# Designing a minibinder against a DinB-like protein

The target is a DinB-like domain-containing protein. The site of interest is a long loop and the start of the helix that follows it.

Target sequence: MNTLDVVRDSLGRVHELIPAVLDGLTGDDLLWRADPEANSIGWLIWHLTRVEDDHLAHLGGVEQAWTADGWYQRFGLPYLKQAHGFRMTPVEVGAFNVTDAHLLAGYSAATWEQTRAVLASIAEDRLDEVIDTRYTPPVTVGVRLVSVLVETAQHIGQAGYVRGLRERSRGIDSGWSGTA

Starting minibinder, 63 residues: MKKFYEALKRLYEQSDDPEVAAAYESFIRQYEENPDEFDEMDDEELAELLAQLYPDVSALLAQ

Predicted structure:
Amino acid sequence: MNTLDVVRDSLGRVHELIPAVLDGLTGDDLLWRADPEANSIGWLIWHLTRVEDDHLAHLGGVEQAWTADGWYQRFGLPYLKQAHGFRMTPVEVGAFNVTDAHLLAGYSAATWEQTRAVLASIAEDRLDEVIDTRYTPPVTVGVRLVSVLVETAQHIGQAGYVRGLRERSRGIDSGWSGTA
Amino acid sequence: MKKFYEALKRLYEQSDDPEVAAAYESFIRQYEENPDEFDEMDDEELAELLAQLYPDVSALLAQ
Repeated sequence: MNTLDVVRDSLGRVHELIPAVLDGLTGDDLLWRADPEANSIGWLIWHLTRVEDDHLAHLGGVEQAWTADGWYQRFGLPYLKQAHGFRMTPVEVGAFNVTDAHLLAGYSAATWEQTRAVLASIAEDRLDEVIDTRYTPPVTVGVRLVSVLVETAQHIGQAGYVRGLRERSRGIDSGWSGTA
Repeated sequence: MKKFYEALKRLYEQSDDPEVAAAYESFIRQYEENPDEFDEMDDEELAELLAQLYPDVSALLAQ
């Protein structure tokens, strides 16, 4: 198992968790926030998928699934087309309005398909290649892949946590934990 | 487009309302993150984005 295999397996586990977190949720569940400063499940899944799509499309030299496959239009969010959610204010997070779990699952699946193709195209000897000099130290292929892993795992874990809070707030026995 | 930014900036300069400041700062941040996309939007598209995100501030600009 090489480094790219570890990345692929790790992201694959995130993509297994996305449909598990979404299973059985209503539109109200997707938009629910524990308080006015909190992120919703829907926003968290959109955001993590946007980060993966943005970063992996750049690494692969391809157009993001978000724009190439018309997901931006289908989502109809009150955001700029290129928005990915970084540094959004609580008001901007609260404007997230997608109530159809199938849109989230569909975009996730399309992104994952493209991510697998990009990962297959990356040779292990490219991991130290500098791809962004605007940072100190400069960002390499490997560092970018680590960033995607951390961002996606962090946010899917948060989505699972929010689901548990939502279910308990409705008096439901919360047994939700992500599936492995 | 430039008319929208000038109007929002004037409102920001004339108001102590924290929501006006938040809207102005949000649009500056969004512009800095995606300048090409913002430059392609006309005044009506920008006003619609403001109305969706900050409806009370949008109402103040419409006066």

All structures and changes in binding described here are computed, and none has been checked by experiment. Each step makes one or two substitutions in the template, meaning the best design so far.

## Step 1

Problem: The starting binder cannot be placed reliably on the target, so its contacts are unknown. What follows from changing its tyrosine 54 to isoleucine, in a loop?

Solution: Predicted binding is reduced, and the template stays. Placement remains uncertain, leaving no contacts to explain the loss.

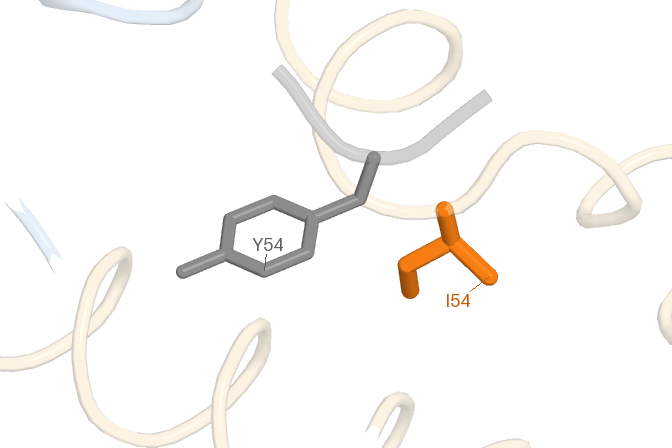
Tyrosine 54 (gray) to isoleucine (orange), with the old binder laid onto the new pose; target residues, blue in other close-ups, are too distant to draw. Here and below, any dashes link polar atoms that lie close in one sampled model; the description keeps to bonds found in a majority of the models.

## Step 2

Problem: Two binder residues without known partners change together: loop asparagine 34 to lysine, and leucine 53 to threonine in helix 4. How does the pair fare?

Solution: It reduces predicted binding and is dropped. With no dependable pose, neither substitution can be singled out.

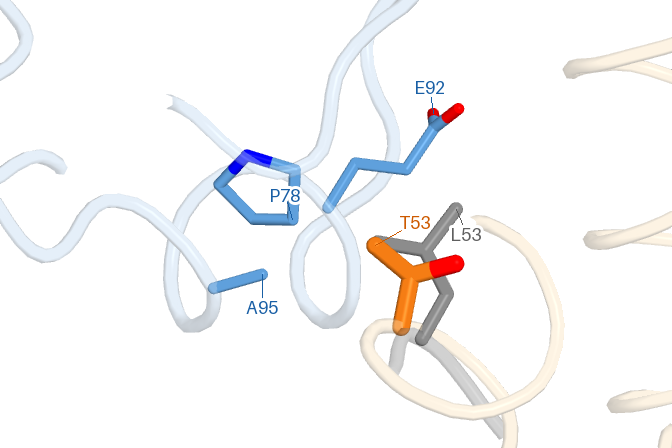
Leucine 53 to threonine, with target Pro78, Glu92 and Ala95.

## Step 3

Problem: What if the binder's tyrosine 54, its contacts still unknown, goes to phenylalanine?

Solution: Predicted binding is reduced, so tyrosine stays. Only the hydroxyl is removed, which suggests that it matters, although the pose is too uncertain to show how.

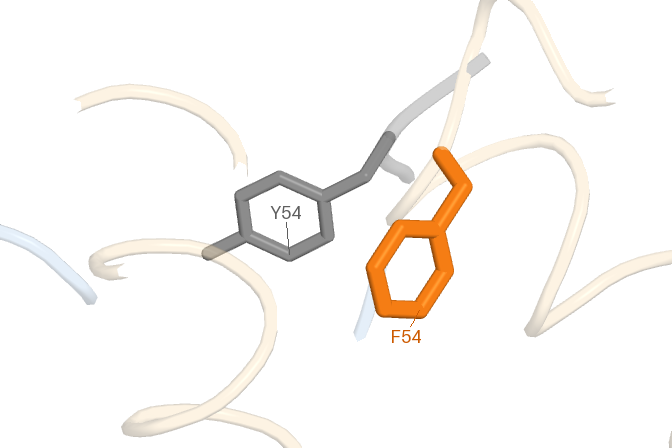
Tyrosine 54 to phenylalanine, with the old binder overlaid on the new pose and no target residue near enough to draw.

## Step 4

Problem: In binder helix 2, where no contacts are established, does changing serine 26 to glutamate help?

Solution: No, predicted binding is reduced and serine is retained. The added length or negative charge may be unwelcome, but no trustworthy pose supports either explanation.

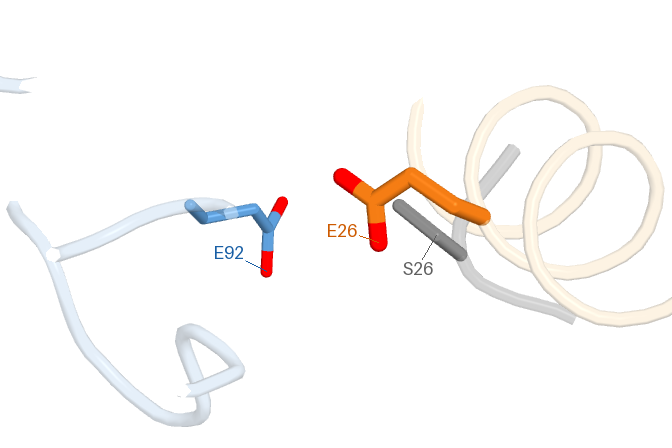
Serine 26 to glutamate, with target Glu92.

## Step 5

Problem: Changing tyrosine 54 to arginine gives the still unplaced binder a long, positive side chain. What is the effect?

Solution: Arginine reduces predicted binding and is discarded. The complex remains too uncertain to offer a reason.

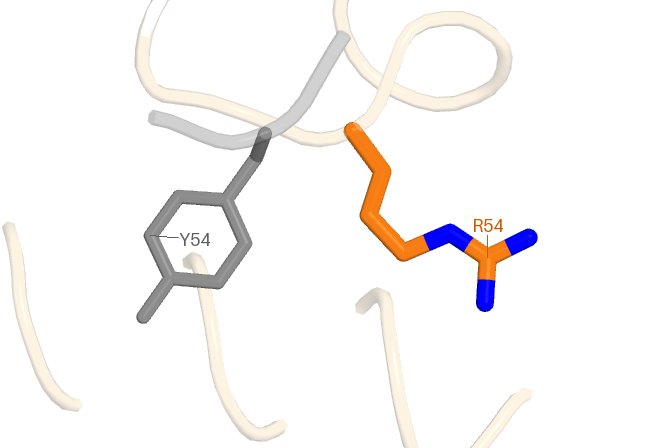
Tyrosine 54 to arginine, with the old binder overlaid on the new pose and no target residue within drawing range.

## Step 6

Problem: Leucine is hydrophobic but has no ring. With the binder's contacts still undefined, what comes of changing tyrosine 54 to leucine?

Solution: The result is reduced predicted binding, again without reliable placement. Tyrosine stays, and the replacements tried suggest that its combination of ring and hydroxyl is useful.

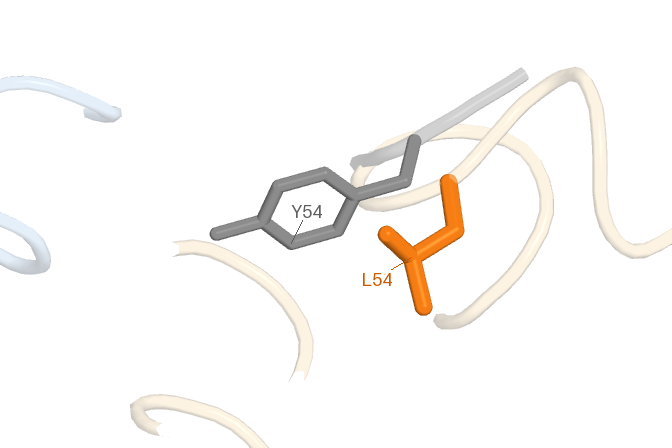
Tyrosine 54 to leucine, with the old binder overlaid on the new pose and no target residue close enough to show.

## Step 7

Problem: The binder loop after helix 2 has no known target partners. What happens on changing its asparagine 34 to phenylalanine?

Solution: Predicted binding is greatly improved, and this design becomes the template. A well-defined pose emerges, with Phe34 resting against target Leu80, Gln82, Ala83 and His84. The ring probably anchors the binder by covering nonpolar surface that a small, polar asparagine cannot.

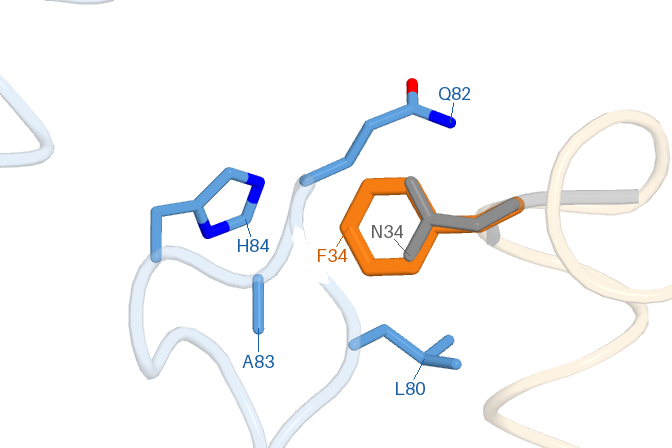
Asparagine 34 to phenylalanine, with target Leu80, Gln82, Ala83 and His84.

## Step 8

Problem: Binder Phe34 lies against target Leu80, Gln82, Ala83 and His84. How does changing phenylalanine 34 to valine turn out?

Solution: Predicted binding is sharply reduced, so Phe34 stays. The pose becomes uncertain again. Although hydrophobic, valine is probably too short to span this patch.

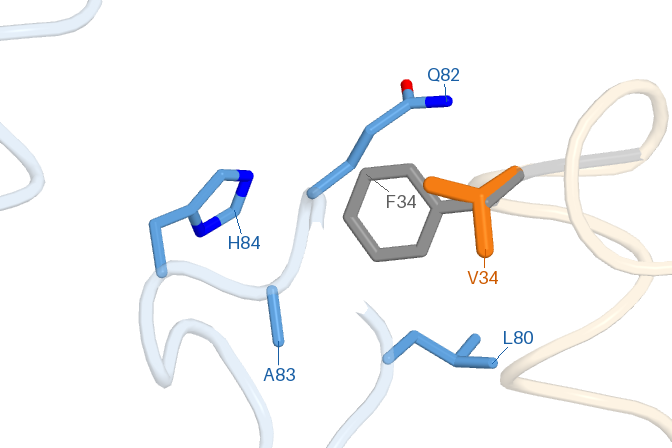
Phenylalanine 34 to valine, with target Leu80, Gln82, Ala83 and His84.

## Step 9

Problem: This step changes glutamate 37 to tyrosine in binder helix 3, and methionine 41 to phenylalanine in the following loop. Both original residues touch target Leu80. Glu37 also lies against target Lys81 and Gln82, hydrogen bonding to both backbones and the Gln82 side chain. What do the two rings do?

Solution: They greatly reduce predicted binding and are rejected. No reliable pose survives. Losing the carboxylate's hydrogen bonds is a plausible cause, but so is crowding from a rigid ring at position 41.

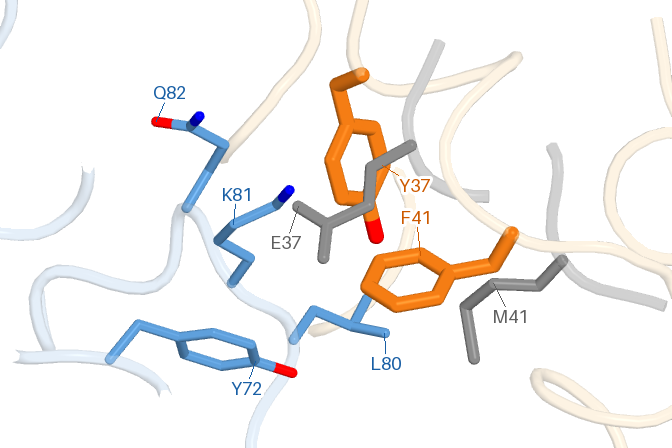
Glutamate 37 to tyrosine and methionine 41 to phenylalanine, with target Tyr72, Leu80, Lys81 and Gln82.

## Step 10

Problem: The binder changes are phenylalanine 34 to tyrosine and tyrosine 54 to asparagine. Phe34 covers the patch around target Leu80, while Tyr54 hydrogen bonds to target Thr89 and touches Val91. What is the outcome?

Solution: Predicted binding is much reduced, and the template stands. The binder loses its defined placement. Burying a hydroxyl at 34 could be costly, as could shortening the side chain at 54; this step cannot separate them.

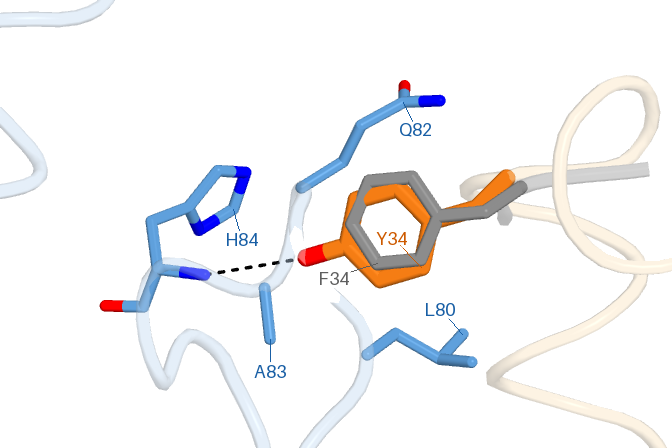
Phenylalanine 34 to tyrosine, with target Leu80, Gln82, Ala83 and His84.

## Step 11

Problem: In binder helix 2, Arg29 lies along target Arg87, hydrogen bonds to its backbone and forms a salt bridge with target Glu92. What does changing arginine 29 to tyrosine do?

Solution: It leaves predicted binding essentially unchanged, and the template keeps arginine. Tyr29 still touches Arg87 but makes neither polar interaction. Binder Gln30 gains contact with target Leu80, and binder Tyr54 with Glu92, which may offset those losses.

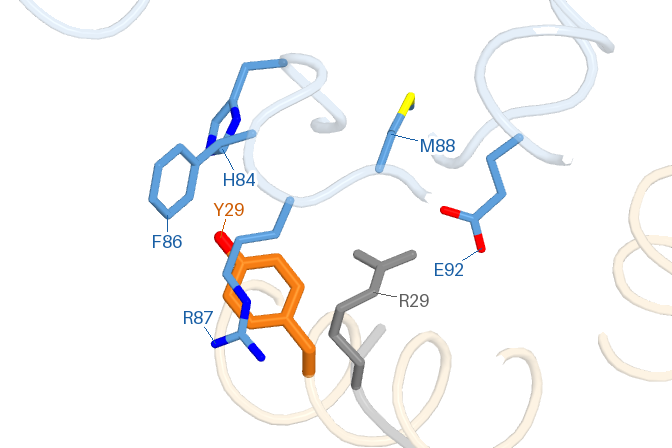
Arginine 29 to tyrosine, with target His84, Phe86, Arg87, Met88 and Glu92.

## Step 12

Problem: Phe38, in binder helix 3, touches target Leu80. How does changing phenylalanine 38 to isoleucine turn out?

Solution: Predicted binding is greatly improved, and Ile38 joins the template. It retains the Leu80 contact, while binder Leu49 now reaches target Tyr79 and Leu80. The smaller side chain may let helix 4 settle closer to the target loop.

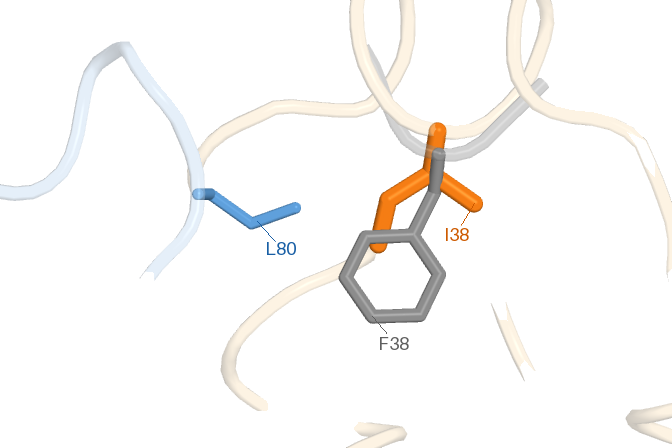
Phenylalanine 38 to isoleucine, with target Leu80.

## Step 13

Problem: In this template, what follows from changing phenylalanine 34 to leucine, where the ring meets target Leu80, Gln82, Ala83 and His84?

Solution: Leucine strongly reduces predicted binding and is not kept. It touches Leu80 and Gln82 but misses Ala83 and His84, and binder Leu53 loses contact with target Glu92. As with valine, hydrophobicity seems insufficient without the ring's breadth.

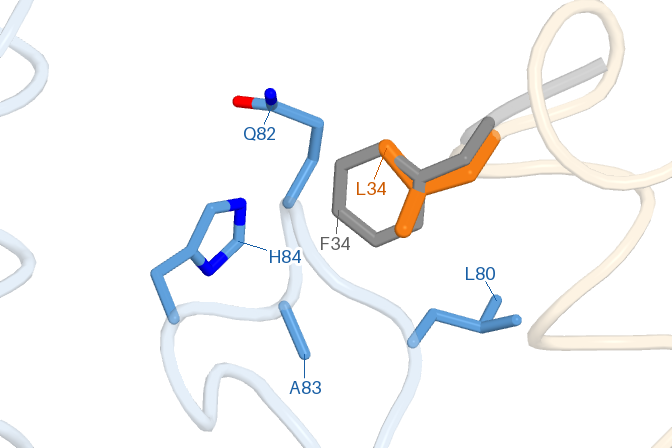
Phenylalanine 34 to leucine, with target Leu80, Gln82, Ala83 and His84.

## Step 14

Problem: The substitutions are glutamate 33 to glutamine in binder helix 2, and glutamine 52 to arginine in helix 4. Glu33 only grazes target Phe86 and Arg87, while Gln52 rests on target Pro78. How does the pair fare?

Solution: Predicted binding is improved, and both enter the template. Gln33 hydrogen bonds to the Phe86 backbone, Arg52 keeps the Pro78 contact, and binder Leu53 parts from target Glu92. Unlike glutamate, glutamine can donate a hydrogen bond, which may help, but either substitution could account for the gain.

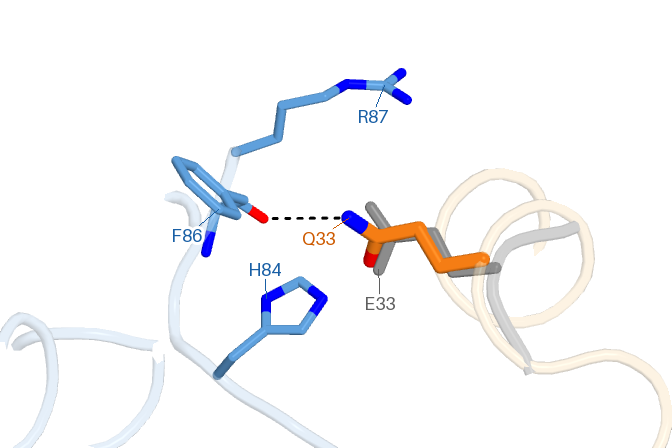
Glutamate 33 to glutamine, with target His84, Phe86 and Arg87.

## Step 15

Problem: Gln30, in binder helix 2, touches target Leu80. Binder Tyr54 hydrogen bonds to target Thr89 and Glu92 and lies against Val91 and Glu92. What happens on changing glutamine 30 to tyrosine and tyrosine 54 to valine?

Solution: Predicted binding is greatly reduced, and neither is adopted. The pose is no longer dependable. Valine cannot make tyrosine's side-chain hydrogen bonds, consistent with earlier losses at 54, though added bulk at 30 may contribute.

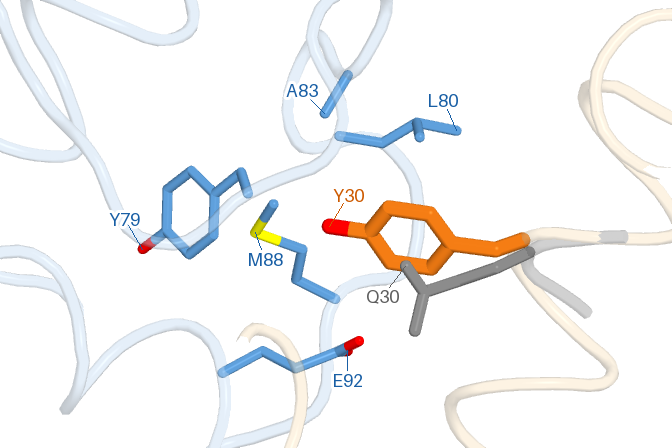
Glutamine 30 to tyrosine, with target Tyr79, Leu80, Ala83, Met88 and Glu92.

## Step 16

Problem: Binder Glu37 touches target Leu80, Lys81 and Gln82, hydrogen bonding to the backbone of the latter two. What does changing glutamate 37 to arginine do?

Solution: Predicted binding is sharply reduced, so glutamate stays. The binder shifts, leaving Arg37 touching only Gln82. Binder Phe34 and Ile38 lose target Leu80, and binder Leu53 loses target Tyr79, although binder Leu49 gains target Pro78. Glutamate probably holds the loop in register by accepting backbone hydrogen bonds, which arginine's side chain cannot do.

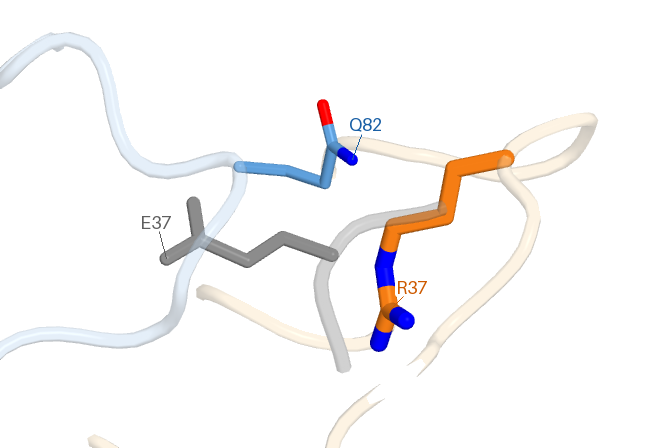
Glutamate 37 to arginine, with target Gln82 and the old binder overlaid on the new pose.

## What the target wants from a binder

The best design carries glutamate 33 to glutamine, asparagine 34 to phenylalanine, phenylalanine 38 to isoleucine and glutamine 52 to arginine. Its predicted binding is greatly improved over the start, and its interface is modelled with confidence.

Final sequence: MKKFYEALKRLYEQSDDPEVAAAYESFIRQYEQFPDEIDEMDDEELAELLARLYPDVSALLAQ

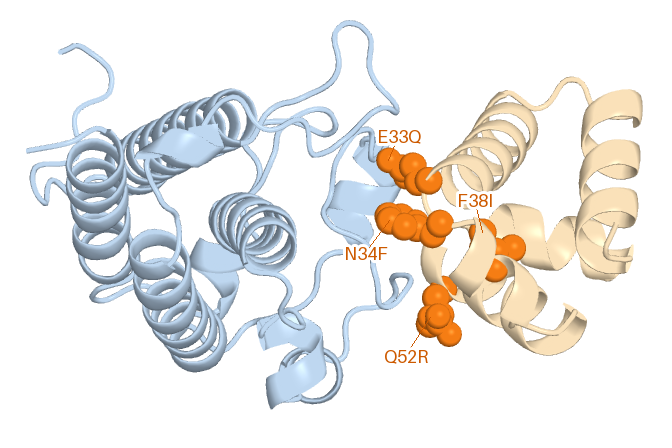
The final complex, with the target pale blue, the binder pale orange and side chains that differ from the start as orange spheres.

The predictions favor a fitted hydrophobic surface around target Leu80: a phenylalanine ring at binder position 34 and the smaller isoleucine at 38. Binder Gln30, Met41 and Leu49 complete the surround, while Arg52 and Leu53 cover target Pro78, though their individual contributions are untested.

Around this center, they favor glutamate at 37 to engage the target's Lys81 and Gln82 backbone, tyrosine at 54 to meet Thr89, Val91 and Glu92, and serine at 26, which hydrogen bonds to Glu92 where a glutamate might be repelled. Binder Gln33 and Arg52 are favored as a pair, and position 29 accepts arginine or tyrosine.

The predictions argue against aliphatic or small polar side chains at 34, charge reversal at 37, an acid at 26 and replacing the tyrosine at 54.